The target was an HPt domain-containing protein, a member of a family known for relaying phosphoryl groups in signalling. The site was a mostly helical surface where small hydrophobic side chains lie among polar and charged ones, and the binder was a nanobody.

Target sequence: MIYNLDKINEMAEGDMDFINSVISVFLDEVPQDLEGLEAALGQQNYEQVYQLAHKIKPNVDLLGMEQTRAVALQIETLGKNEANMNEIQAVFPVLKKDIHQVVSELKKDFNL

Starting nanobody: EVQLVESGGGLVQAGGSLRLSCVASGITFSLYNAAWYRQPPGNERDWVATIIGSFKFYADSVKGRFTVSRDNAKNTLYLQMNSLEPEDTATYYCWDHDAEIWGQGTLVTVSS

Predicted complex (target, then binder):
Amino acid sequence: MIYNLDKINEMAEGDMDFINSVISVFLDEVPQDLEGLEAALGQQNYEQVYQLAHKIKPNVDLLGMEQTRAVALQIETLGKNEANMNEIQAVFPVLKKDIHQVVSELKKDFNL
Amino acid sequence: EVQLVESGGGLVQAGGSLRLSCVASGITFSLYNAAWYRQPPGNERDWVATIIGSFKFYADSVKGRFTVSRDNAKNTLYLQMNSLEPEDTATYYCWDHDAEIWGQGTLVTVSS
């Protein structure tokens, strides 16, 4: 299991509707942001790479995905500095794999 | 104050090996998300290798010859460089992505 709910549970204080809502928002937005990020890499659009990595980062952090957050931060920083597209392209597959895995796990664990 | 200090550079014959070190001082953070870059004489700074947690990434030009690693106990990032070629001649810089700082660099000269 690539994620944990420790941060979300602390925020929810036992409210299961809140938890389900947070998970649903993640599943609606993060896969689209990831697709946008992949497209931005193909277009060498550093501004979109920066903005989408910045948007994804807190979402994976909220799910306790520390290495995935670090990969998103790497992509964000390189996009902000408009530097080393080959480095971004080398690390991006890890971000994609982790997000696909967590989406699959969340759907299973939350019967979605 | 946070500081990165590279060392281990020098003059080496083609086919030889060197091990570079990057020691972080004044940081309470590990070199968890860190990288090596190099600047050949008269050229732009190029990406060499990146370490993110347990993940390691390499530029195509150094794959199979260079290995990045980290010793958390010593707060030190390493770059093991084998099968050195004259085109590896450059000043090598360490970068810590969390602190967003560079080291001062260490010069590697590979003679034919």

All structures and binding effects here were predicted by computation, and none is an experimental finding. Residues are numbered sequentially along each chain, without an antibody numbering scheme. The site ran from target Q67 to about V94. Every substitution was made in the binder, on the current lead, which at first was the starting nanobody.

In the T50H+S54Q variant, the binder's predicted hold on the target was much weaker. In CDR2, T50 had hydrogen-bonded to target E87, and S54 to target Q67. With both replaced by longer side chains, no reliable bound pose emerged. Crowding is a plausible cause, though the loss could not be assigned to either substitution.

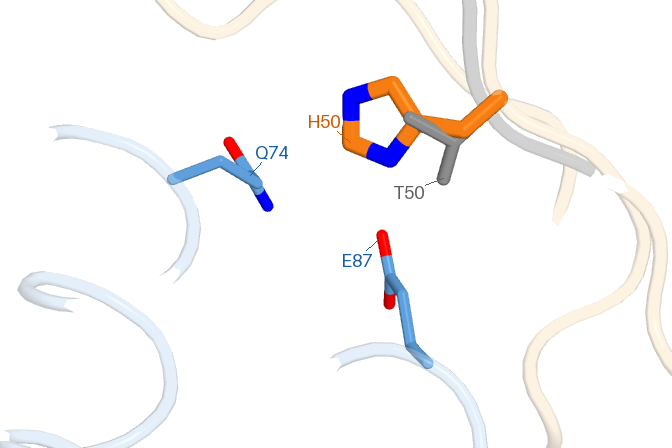
T50H beside target Q74 and E87, with the old side chain gray, the new one orange and target residues blue, as in all the close-ups. Only one of the repeated predictions is pictured each time, with dashes for its possible hydrogen bonds; some don't hold up in repeat predictions, and the text doesn't count them.

The N33Y mutant was expected to bind far less avidly than the current lead. N33, in CDR1, had hydrogen-bonded to target Q74 and the backbone of target A70, whereas the tyrosine version had no convincing pose. A large ring probably could not reproduce the close polar fit of a small amide.

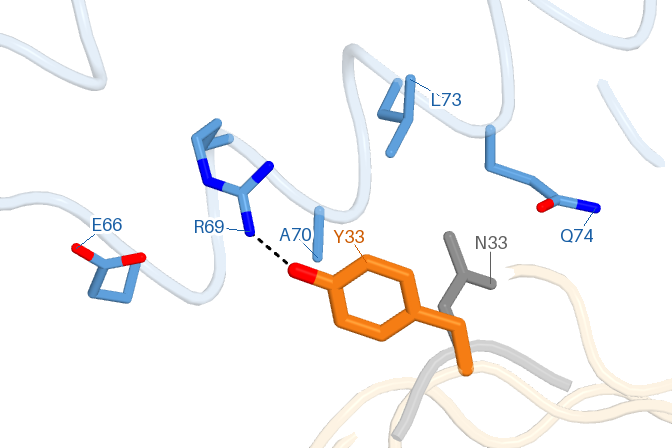
N33Y with target E66, R69, A70, L73 and Q74.

With N33D, the modelled binder bound less readily, and its placement was again uncertain. Aspartate is nearly the shape of asparagine, but it is charged and cannot donate a hydrogen bond to a backbone carbonyl. Together with N33Y, this suggested that the position needed both the size and the chemistry of asparagine.

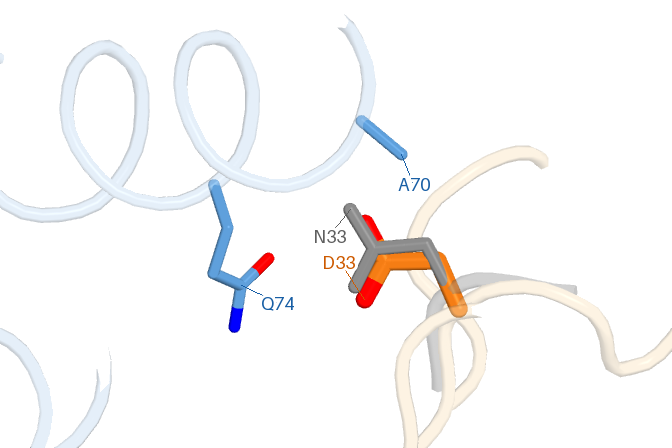
N33D with target A70 and Q74.

For F55L, predicted affinity was higher, and this variant became the current lead. The CDR2 leucine packed against target Q67 and V94 just as the phenylalanine had, while binder N33 lost its bond to the A70 backbone. These contacts did not explain the gain.

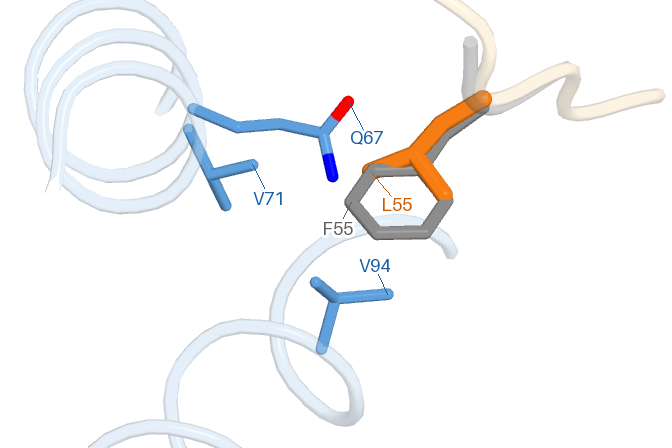
F55L with target Q67, V71 and V94.

T50Q was predicted to be a much weaker binder than the current lead. Where threonine had hydrogen-bonded to target E87, glutamine left the complex without a dependable pose. Glutamine can donate hydrogen bonds too, but its longer reach may have been a poor match for a partner so close by.

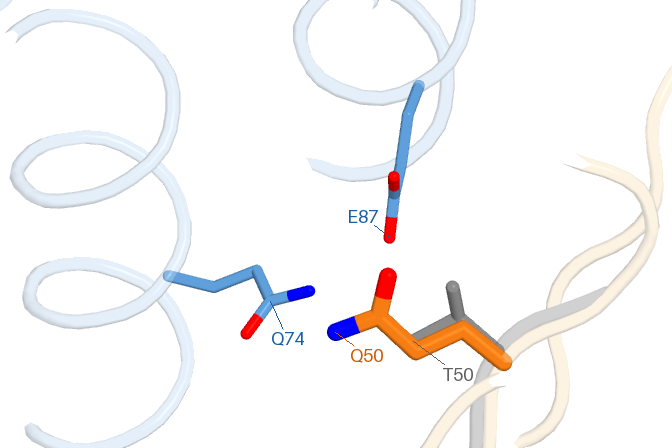
T50Q, laid onto the earlier design's pose, with target Q74 and E87.

H97A brought a large improvement in computed affinity and was carried forward. In the current lead, this CDR3 histidine had rested on target L73 and T77 and hydrogen-bonded to T77, whereas alanine only grazed target Q74. Elsewhere, binder N33 regained its bond to the A70 backbone, and framework Y37 gained packing against target N84 and E87, although framework W47 lost a hydrogen bond to E87. One reading is that the histidine, despite its own contacts, had kept the rest of the binder from settling onto the helices.

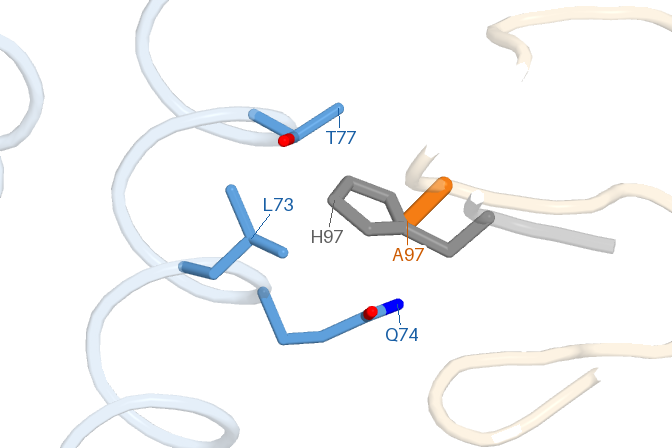
H97A with target L73, Q74 and T77.

In the T50S variant, the modelled grip on the target was much weaker. Serine kept the hydrogen bond to target E87, but binder Y37 no longer packed against that glutamate. Serine lacks only threonine's methyl group, which may have filled space or steadied the hydroxyl. With longer residues also faring poorly, position 50 appeared to depend on shape as well as hydrogen bonding.

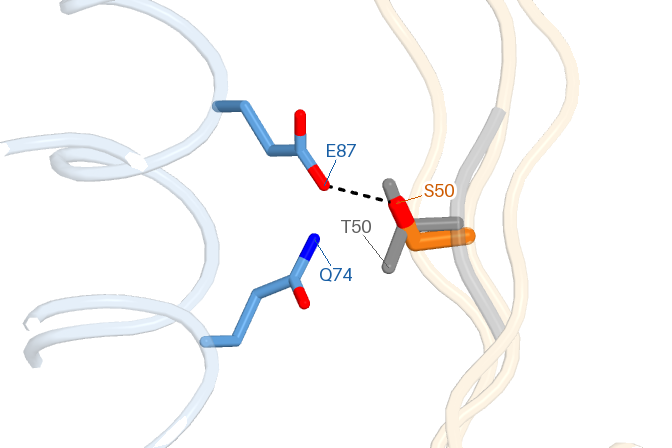
T50S with target Q74 and E87.

The Y32N mutant was expected to bind far less avidly than the current lead. The CDR1 tyrosine had lain against target A70, while asparagine made no lasting contact with the target. The shorter side chain presumably could not stand in for tyrosine at this edge of the interface.

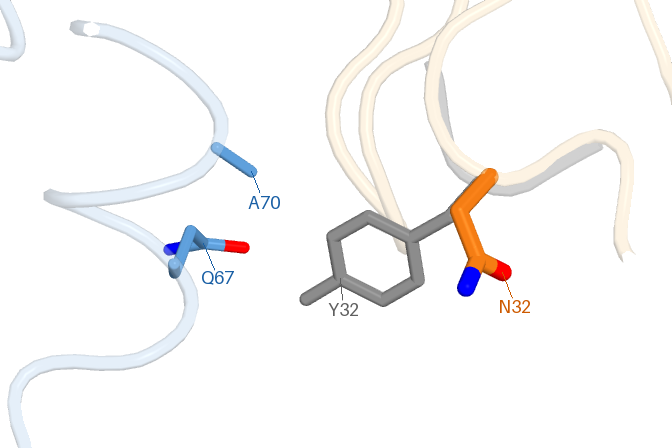
Y32N with target Q67 and A70.

With F29L+D98I, the binder was predicted to bind more readily, and both substitutions joined the current lead. Position 29, in CDR1, had no persistent target contact before or after. In CDR3, aspartate 98 had only brushed target L73, but isoleucine packed against it. Binder W95 also gained packing on target L78, and binder E100 on target T77. A hydrophobic side chain is a more natural neighbor for leucine than a carboxylate is, but neither substitution was tried alone, so the gain belonged to the pair.

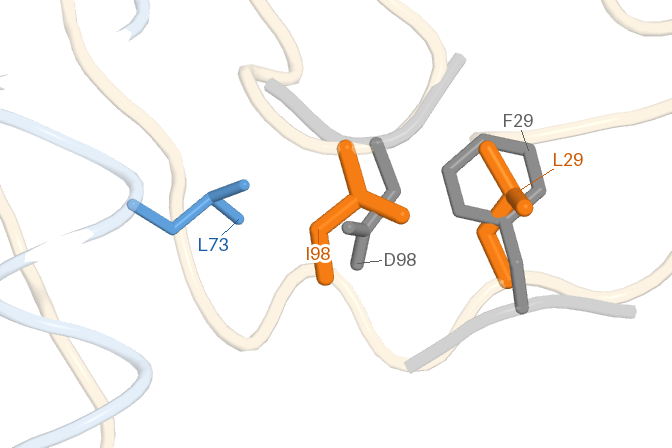
D98I and F29L, with target L73.

For L55P, computed affinity was lower than that of the current lead. Proline still touched target Q67 but lost leucine's contact with target V94. Its ring folds back onto the backbone, so it probably fell short of the valine, and it may also have constrained the loop.

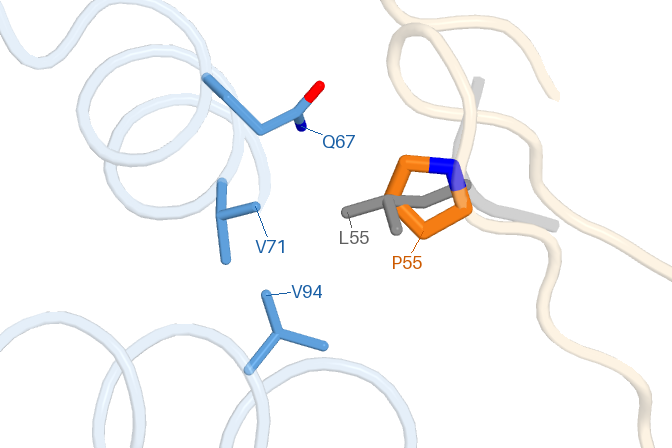
L55P with target Q67, V71 and V94.

I52S+E100W came out as a much weaker binder in the predictions. In CDR2, I52 had nestled against target A70, V71, Q74 and V91. In CDR3, E100 had packed on target T77 and formed a salt bridge with target K80. The double variant had no trustworthy pose. Stripping out central hydrophobic packing or exchanging a paired charge for a bulky ring could each have been costly, and their effects could not be separated.

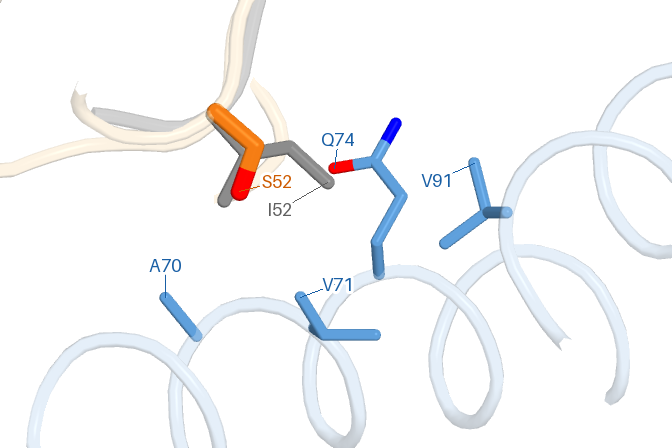
I52S, laid onto the earlier design's pose, with target A70, V71, Q74 and V91.

L55Y made little difference to predicted affinity, so leucine stayed. Tyrosine kept the contacts with target Q67 and V94 and extended to V71. Binder S54 gained a backbone hydrogen bond to Q67, and binder E100 a hydrogen bond to target N81. The added contacts brought no clear benefit, but the result suggested that an aromatic ring was not in itself a problem here.

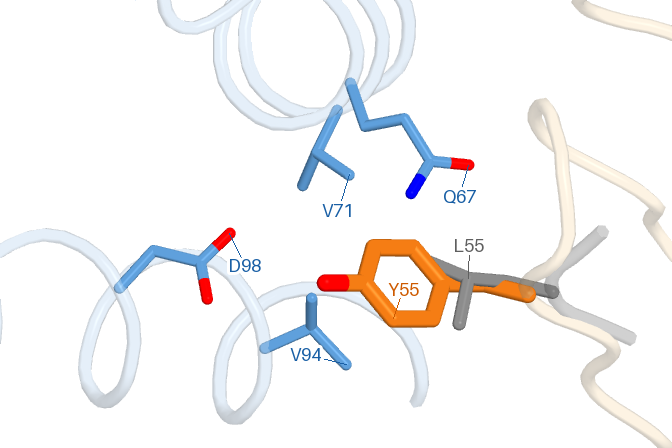
L55Y with target Q67, V71, V94 and D98.

In the E100R variant, the binder's computed hold on the target was far weaker, and no well-defined pose remained. The substitution put a positive charge where glutamate had paired with target K80. Turning attraction into repulsion was the likely cause, and it fitted the poor showing of the earlier variant that had also removed this glutamate.

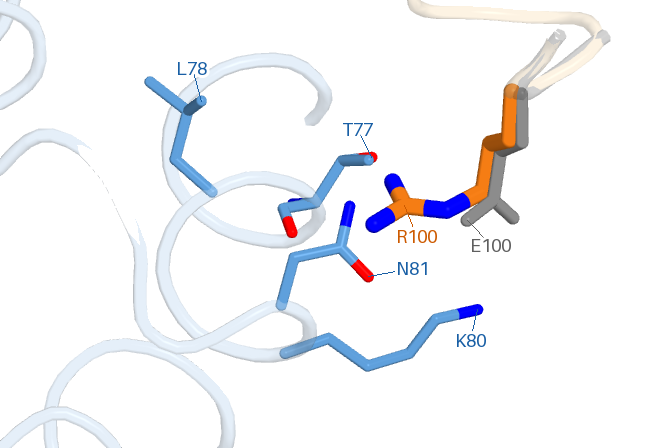
E100R, laid onto the earlier design's pose, with target T77, L78, K80 and N81.

The L55R mutant was expected to bind about as well as the current lead and was not adopted. Arginine gave up the packing on target Q67, kept that on V94 and formed a salt bridge with the target's D98. Binder E100 again gained a hydrogen bond to target N81. The long nonpolar stem of arginine may have substituted for leucine. Of the residues tried at position 55, only proline had lost touch with V94, which suggested that reaching this valine mattered more than the kind of side chain that did so.

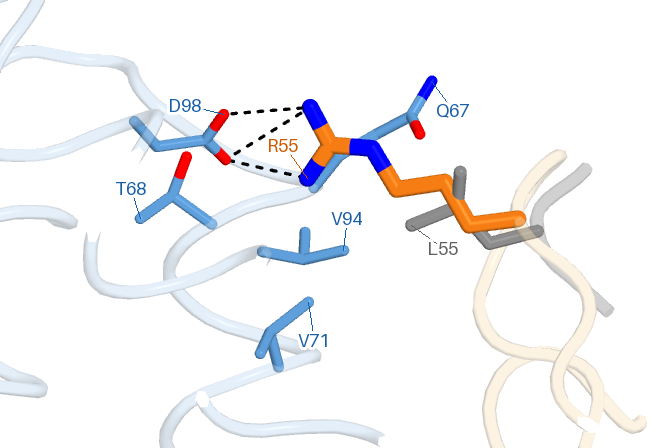
L55R with target Q67, T68, V71, V94 and D98.

With F57Q, the modelled binder bound far less readily. This CDR2 phenylalanine had covered target A90, V91 and V94, and the glutamine version could not be placed with confidence. Those three residues form a nonpolar patch that offers an amide no side-chain hydrogen bonds, so a broad hydrophobic ring probably suited it much better.

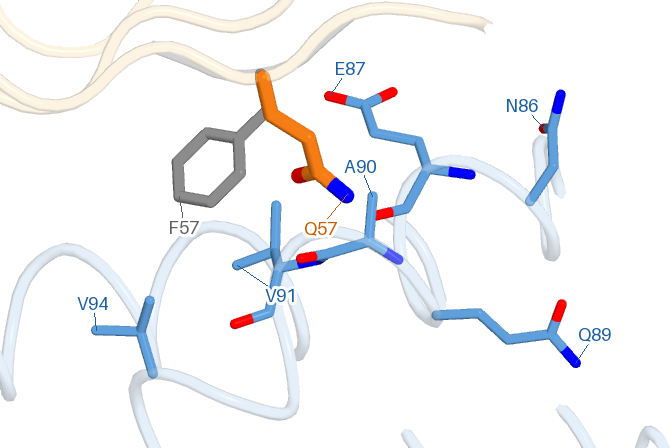
F57Q, laid onto the earlier design's pose, with target N86, E87, Q89, A90, V91 and V94.

For Y32F, predicted affinity was much lower. Phenylalanine still packed on target A70, while over in CDR3, binder W95 lost its contact with target L78. Only a hydroxyl had been removed, and the contacts gave no clear reason for so large a drop. Taken with Y32N, the result implied that neither a polar group nor a ring alone could replace tyrosine.

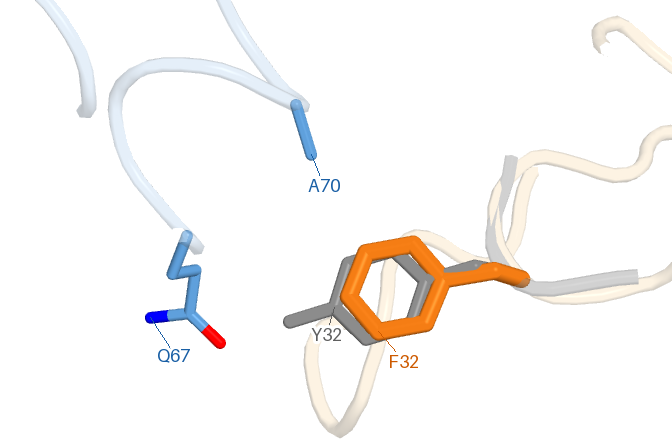
Y32F with target Q67 and A70.

The best design overall was therefore F29L+F55L+H97A+D98I. It was predicted to bind far better than the starting nanobody, with a confidently modelled interface.

Final nanobody: EVQLVESGGGLVQAGGSLRLSCVASGITLSLYNAAWYRQPPGNERDWVATIIGSLKFYADSVKGRFTVSRDNAKNTLYLQMNSLEPEDTATYYCWDAIAEIWGQGTLVTVSS

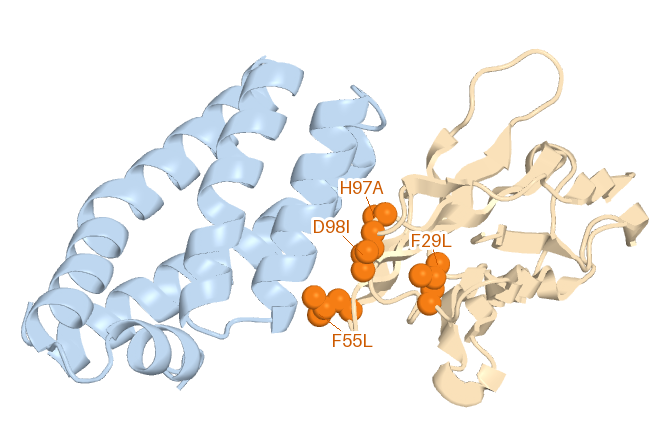
The final complex, with the target pale blue, the binder pale orange and the side chains that differ from the start as orange spheres.

Against this target, the predictions favored a hydrophobic core flanked by closely fitted polar contacts. In the core, binder F57 covered target A90, V91 and V94, and I52 lay against target A70, V71, Q74 and V91, although I52 was never changed alone. Position 55 was more forgiving: leucine, tyrosine and arginine all reached target V94 and fared similarly. The polar positions were strict, preferring asparagine at 33 for target A70 and Q74, threonine at 50 for target E87, and glutamate at 100 opposite target K80. Position 32 preferred tyrosine. Framework Y37 and W47 contacted the region around target N84 and E87, and W95 lay on target T77 and L78, but none of these was varied.

In CDR3, the predictions favored a small alanine over histidine at 97 and, in company with F29L, a hydrophobic isoleucine at 98 against target L73. They argued against bulk or negative charge at 33, a longer or smaller residue at 50, proline at 55, a polar replacement at 57 and positive charge at 100. Even conservative changes such as T50S and Y32F carried large predicted costs, so keeping a contact was no guarantee of keeping the fit.